User: The target is a gammaproteobacterial leucine--tRNA ligase, possibly just one domain of it.

Target sequence: MWNQLGNQNIIIDVEWPEADESLLEKKSIEIAIQINGKLRGQITVDSNLPQIEIEKIAKEQENIRKYIEGKDTKKIIYIDKKLLNFVI

Starting nanobody, numbered sequentially: EVQLVESGGGQVETGGSLRLSCQASGSFSRIILNAWFRQRPGKEREFVATIWTSDGDTTYGSSVKGRFTISRDNAKSTVYLQMNSLKPEDTAVYYCYAVTRSSNSWGQGTQVTVSS

Predicted structure:
């Protein structure tokens, strides 16, 4: 099921030798953007950006900006790392 | 796409300073937010600082606020992180990060090591 480099390897669950390597890199996530509950776009950002920055990035997207420009946002619903809904 | 290359890392004593640079190429003018992240040994990557290109608004992680400053030089297509009053817990690989309206990009990282 695995392997490579060495046939002797293989460990059954792989291993990356240790789970520590799973802590390494950037984790880009795709966040769906809704306006009044309707999907209007998506953004890809690092999962560890503060929520306020994610909201501002979403508002800069062209396909989102055209819906919210000139209007007050009544409520923002954020489902952690998955979905951002602007209620206008 | 934006390509990012960090430089300026190295070893420094506690209390010292370093300035990291992130040279951007490609679509520098399309960047809406620049940021620095770091990954300390054995830890998850964490946000360090952000700067918005439209108004220069900045945000810092609580552990670096008051010691680190993010800035941009548009003429050089470069983002900086000035790190002062460095501590051993600042030892990490530092990554430059950029967001456009359609994508995000990472540099490969530069190591900073703060010795006690």
């Amino acid at each position: 099921m695995w392997n490579q480099l060495g046939n002797q390897n293989i460990i059954i669950d792989v291993e990356w030798p240790e789970a520590d390597e799973s802590l390494l890199e950037k984790k880009s996530i795709e966040i769906a953007i809704q306006i009044n509950g309707k999907l209007r776009g998506q953004i890809t950002v690092d999962s560890n950006l503060p929520q306020i920055e994610i909201e501002k990035i979403a508002k800069e997207q062209e396909n989102i900006r055209k819906y919210i420009e000139g209007k007050d946002t009544k409520k923002i619903i954020y489902i952690d790392k998955k979905l951002l809904n602007f209620v206008i | 796409e934006v390509q990012l290359v960090e430089s300026g890392g190295g070893q420094v004593e506690t209390g010292g300073s370093l300035r990291l640079s992130c040279q951007a190429s490609g679509s520098f003018s399309r960047i809406i937010l620049n940021a620095w992240f770091r990954q300390r040994p054995g830890k998850e990557r964490e946000f360090v600082a952000t700067i918005w290109t439209s108004d220069g608004d900045t945000t810092y992680g609580s552990s670096v606020k008051g010691r680190f400053t993010i800035s941009r030089d548009n003429a050089k297509s470069t983002v900086y992180l000035q790190m002062n009053s460095l501590k051993p817990e600042d030892t990490a690989v530092y990554y430059c990060y950029a967001v456009t309206r359609s994508s995000n990009s990472w540099g490969q990282g530069t190591q900073v090591t703060v010795s006690s």

Reply: Every structure and effect on binding described here is computed, not measured.

User: What happens in the first trial, Y97→K/S102→G in the nanobody's CDR3?

Reply: Predicted affinity decreases sharply, and no reliable complex emerges. Y97 lies against target D46 and L49 and hydrogen-bonds to the D46 backbone, while S102 only grazes target Q61. Lysine could pair with aspartate, but probably cannot replace the ring's broad surface.

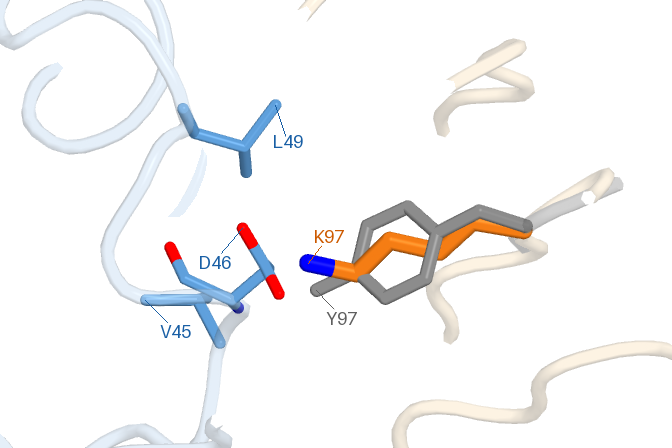
Y97→K overlaid on the parent pose near target V45, D46 and L49, with old side chains gray, new ones orange and target residues blue. Only one of the repeated predictions is pictured each time, with dashes for its possible hydrogen bonds; the text counts only contacts that most of the models share.

User: And T50→S/T59→R in CDR2?

Reply: This pair is predicted to bind better and becomes the parent sequence. Both threonines hydrogen-bond to E53 on the target's helix. The smaller S50 keeps that bond, while R59 forms a salt bridge with E53 and reaches target I52. The new charge pairing plausibly outweighs having target K56 nearby.

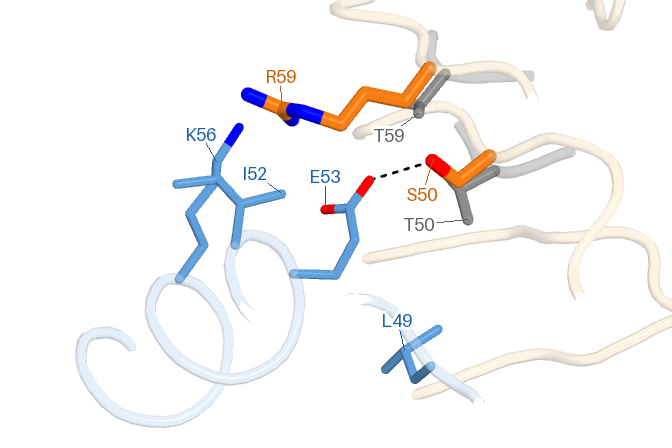
T50→S/T59→R with target L49, I52, E53 and K56.

User: What about L33→N in CDR1 with R101→Q in CDR3?

Reply: It comes out behind in the prediction. N33 trades leucine's contacts with target L49 and E53 for a hydrogen bond to E53. R101 has a salt bridge to target E60 and backbone hydrogen bonds with E60 and Q61, whereas Q101 only brushes that region. Either loss could matter.

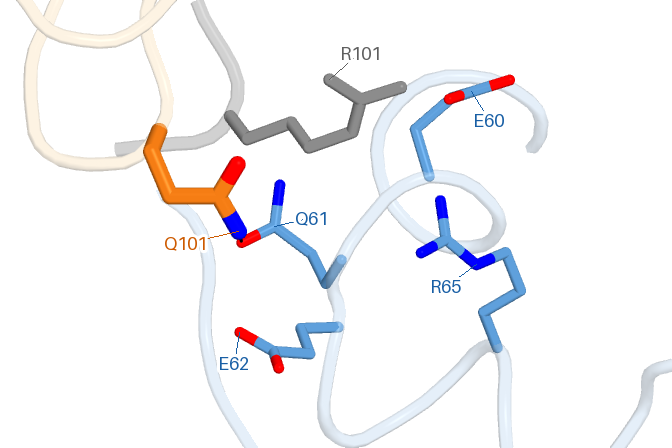
R101→Q with target E60, Q61, E62 and R65.

User: How does I32→K/V99→T fare?

Reply: It is expected to reduce affinity greatly, leaving no dependable pose. I32 in CDR1 and V99 in CDR3 both rest against target I57, and I32 also meets E60. Charged and polar replacements probably suit this hydrophobic spot poorly.

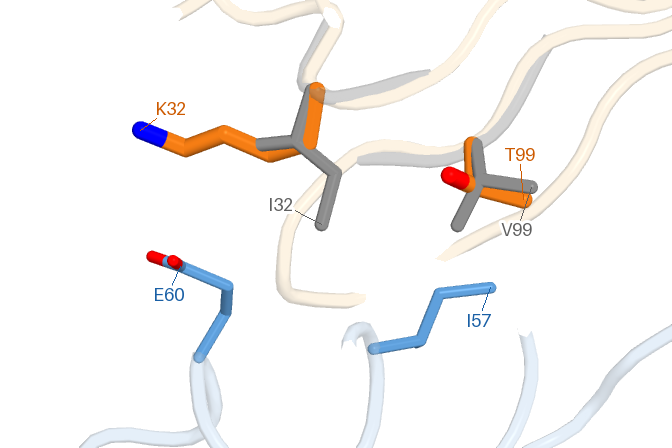
I32→K/V99→T overlaid on the parent pose near target I57 and E60.

User: Next is S50→T/W52→G, in CDR2.

Reply: Predicted affinity decreases, and the pose shifts. T50 still hydrogen-bonds to target E53. Glycine, however, offers nothing in place of W52, which bonds to E53 and covers K56, I57 and E60 along the helix. Losing that ring is the likelier cause.

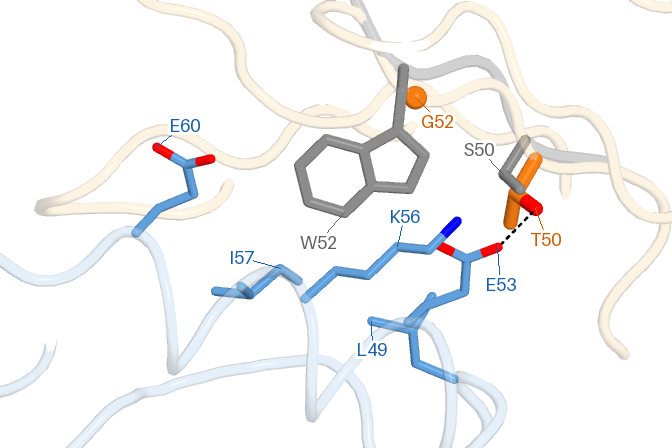
S50→T/W52→G with target L49, E53, K56, I57 and E60.

User: What does S50→D/N104→W do?

Reply: The variant falls far behind in the prediction, with no trustworthy pose. Aspartate would put a negative charge where S50 bonds to target E53. In CDR3, the bulky tryptophan removes the amide of N104, a residue that hydrogen-bonds to target S28 and the T44 backbone. Repulsion and crowding are both plausible.

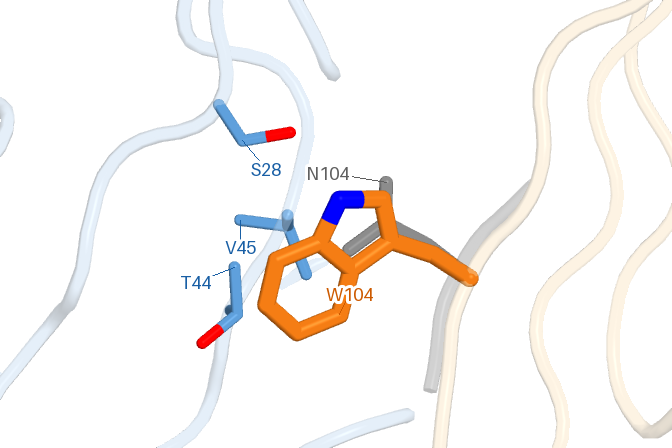
N104→W overlaid on the parent pose near target S28, T44 and V45.

User: And W52→Y/R101→Q?

Reply: Predicted affinity increases, making this the parent sequence. Y52 keeps tryptophan's contacts with target K56 and I57 and hydrogen-bonds to both the side chain and backbone of E53. Target E60 gains a bond from binder S54. Q101 gives up the E60 salt bridge but bonds to the E60 and E62 backbones, with no positive charge near target R65. Since R101→Q also appears in a losing pair, its effect may depend on the accompanying mutation.

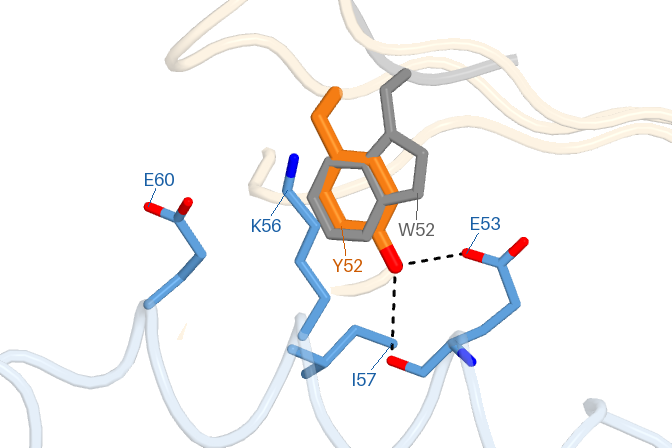
W52→Y with target E53, K56, I57 and E60.

User: What about Y52→K/Q101→R?

Reply: It is predicted to bind much worse, and its placement is uncertain. Lysine removes the ring lying along the target helix and brings a positive charge near K56. Arginine replaces Q101 at target E60 to E62, but earlier parents accommodate it, so I suspect the lysine more.

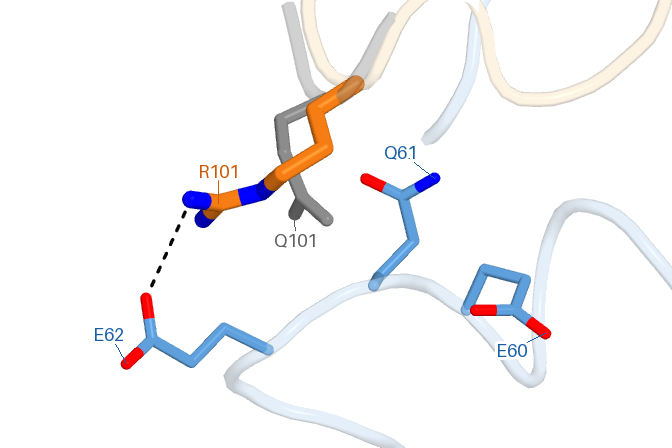
Q101→R with target E60, Q61 and E62.

User: How about Q101→L/N104→V?

Reply: A large drop in affinity is predicted, with no convincing complex. Q101 hydrogen-bonds to the target backbone at E60 and E62, and N104 bonds to target S28 while touching T44 and V45. Hydrocarbon side chains cannot form such bonds, which may explain the drop.

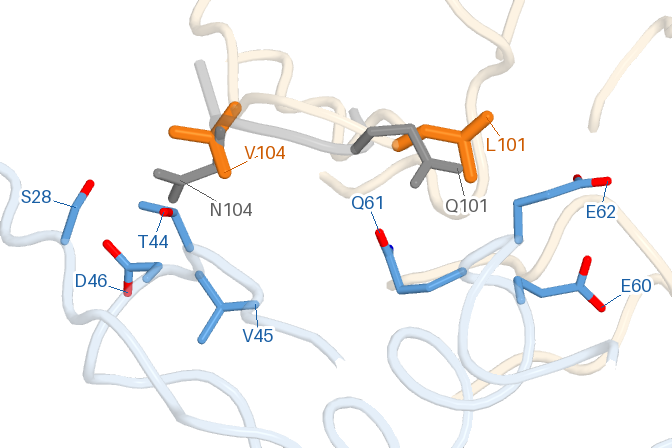
Q101→L/N104→V with target S28, T44, V45, D46, E60, Q61 and E62.

User: Now L33→N with T100→D in CDR3?

Reply: This comes out ahead in the prediction and is carried forward as the parent sequence. N33 retains leucine's contact with target I57 but loses E53. T100 only skims target Q61, and D100 has no lasting contact. Elsewhere, binder I32 regains I57, and R59 bonds to the backbone of target I52. The contacts at the mutated positions do not explain the gain.

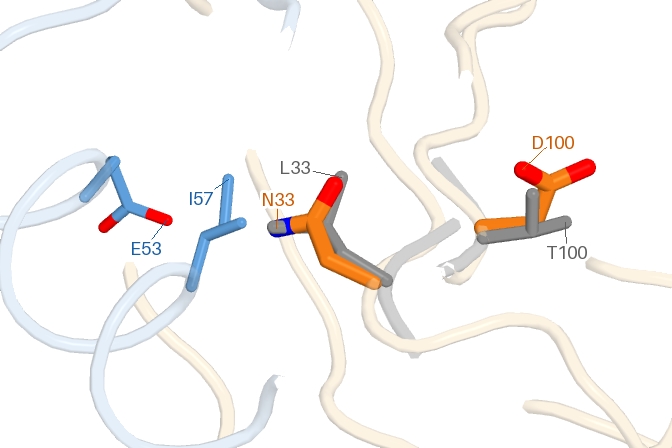
L33→N/T100→D with target E53 and I57.

User: What follows from R59→K/Y97→E?

Reply: Predicted affinity falls steeply, and the pose is unresolved. Lysine keeps the charge that pairs R59 with target E53, but may not also reproduce its bond to the I52 backbone. Glutamate replaces the Y97 ring with a negative charge beside target D46, a likely source of repulsion.

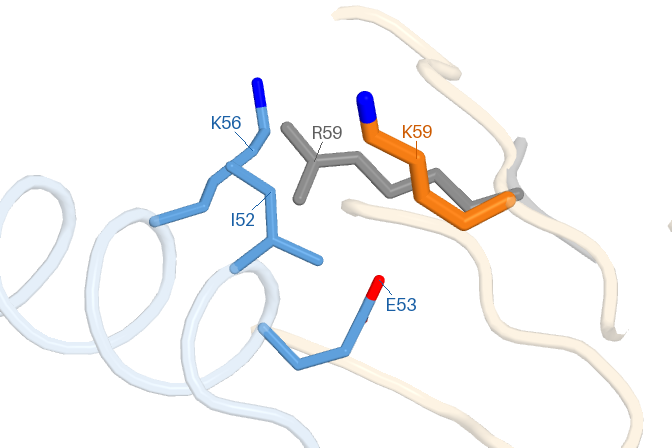
R59→K overlaid on the parent pose near target I52, E53 and K56.

User: And Y97→T/Q101→R?

Reply: It is expected to reduce affinity substantially. T97 makes no consistent contact, so tyrosine's hold on target D46 is gone. R101 merely brushes target Q42 and Q61, losing glutamine's hydrogen bonds with Q61 and E62. Binder W106 also leaves target K26. CDR3 appears to loosen at two points.

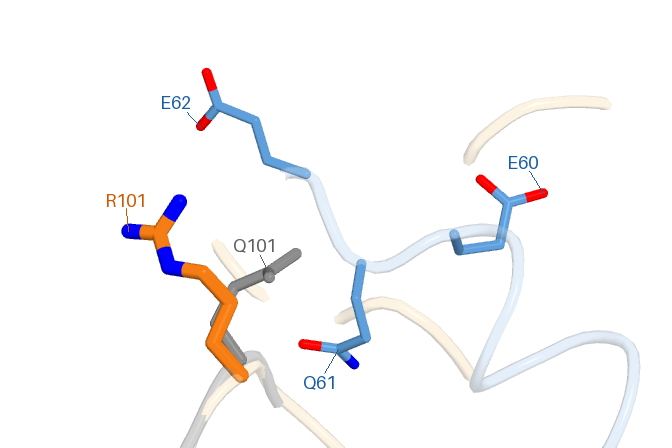
Q101→R with target E60, Q61 and E62.

User: What does Y52→W/R59→T give?

Reply: The prediction puts it far behind, without a credible pose. Threonine cannot form R59's salt bridge to target E53, and tryptophan lacks the hydroxyl of Y52, which bonds twice to E53. Both are starting residues, though, so the size of the loss may reflect the other mutations now present.

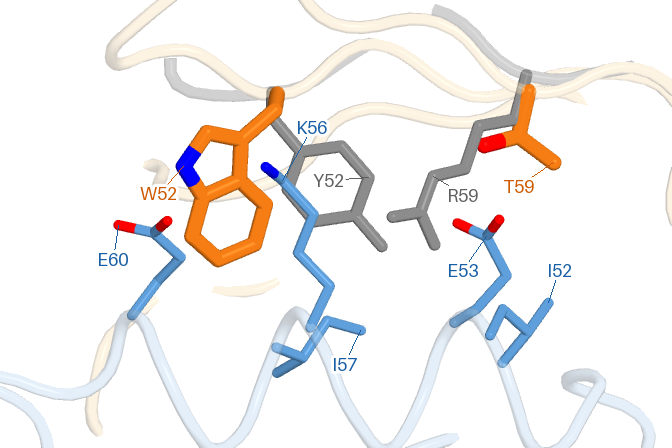
Y52→W/R59→T overlaid on the parent pose near target I52, E53, K56, I57 and E60.

User: How does I32→L with S103→D in CDR3 compare?

Reply: It is predicted to bind worse. L32 meets target E60 and Q61 instead of I57 and E60, and binder Q101 loses its hold on Q61. D103, like serine, only grazes target T44. Isoleucine's branching may fit I57 better, though the added charge could also contribute.

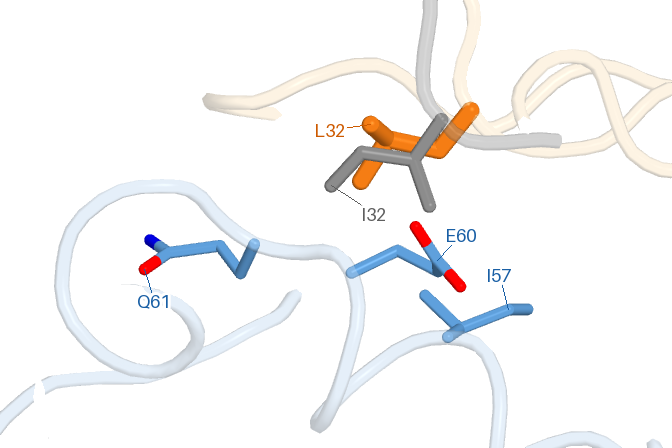
I32→L with target I57, E60 and Q61.

User: And D57→Y in CDR2 with Y97→V?

Reply: Predicted affinity decreases greatly, with no well-defined complex. Tyrosine cannot keep the salt bridge between binder D57 and target K56, and valine is probably too short to cover target D46 as Y97 does.

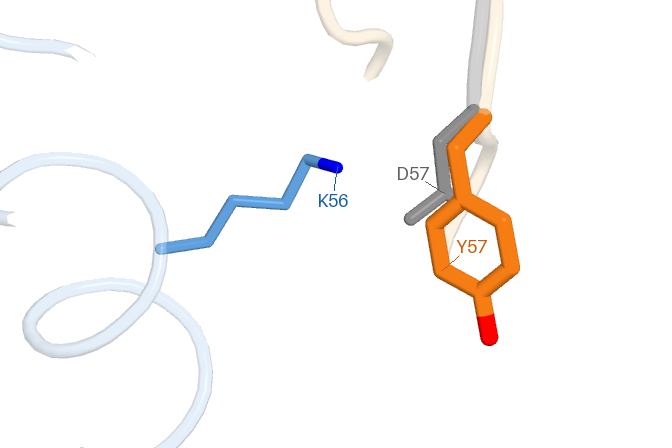
D57→Y overlaid on the parent pose near target K56.

User: What about R59→F/N104→R?

Reply: This is predicted to bind far worse, and no pose is reliable. Phenylalanine can make neither R59's salt bridge to target E53 nor its bond to the I52 backbone. Arginine may be too long for the place N104 occupies beside target S28, T44 and V45.

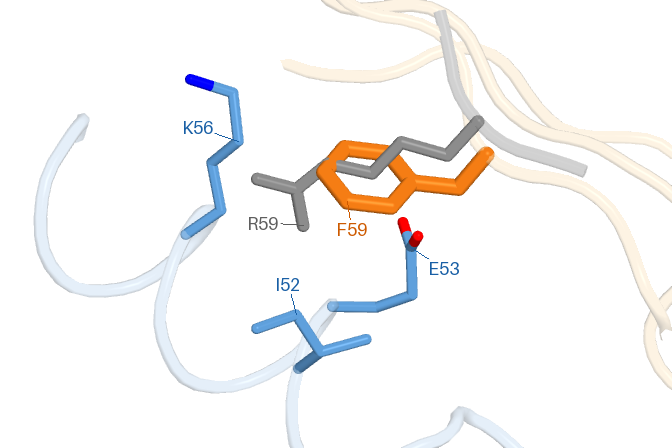
R59→F with target I52, E53 and K56.

User: Which design is best overall?

Reply: The one carrying L33→N/T50→S/W52→Y/T59→R/T100→D/R101→Q. It is predicted to bind far better than the start, with a confidently modelled interface.

Final sequence: EVQLVESGGGQVETGGSLRLSCQASGSFSRIINNAWFRQRPGKEREFVASIYTSDGDTRYGSSVKGRFTISRDNAKSTVYLQMNSLKPEDTAVYYCYAVDQSSNSWGQGTQVTVSS

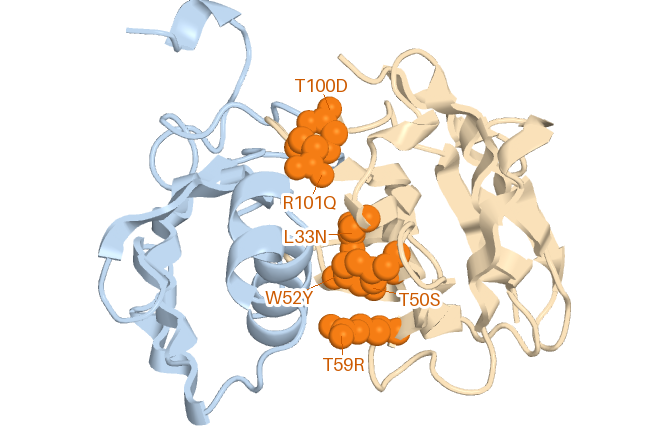
The final complex, with the target pale blue, the binder pale orange and side chains that differ from the start as orange spheres.

User: So what does this target want from a binder?

Reply: Mutations come in pairs, so individual preferences are inferences. Along the target helix, the predictions favor hydrogen-bond donors around E53: a small S50, an aromatic Y52 and a positive R59. Target K56 pairs with the binder's acidic D55 and D57, while target I57 suits the branched, hydrophobic I32 and V99.

In CDR3, they favor the Y97 ring against target D46, a compact polar N104 by S28 and, alongside Y52, a neutral Q101 at Q61 and E62. The binder's framework completes the modelled interface, with R45 pairing with target D46, and F37, F47 and W106 covering target loops, although no trial changes these.

The predictions argue against losing the ring at binder position 52 or 97, placing acids beside target E53 or D46, removing the salt bridges to E53 and K56, or putting bulky or hydrophobic residues at binder position 104.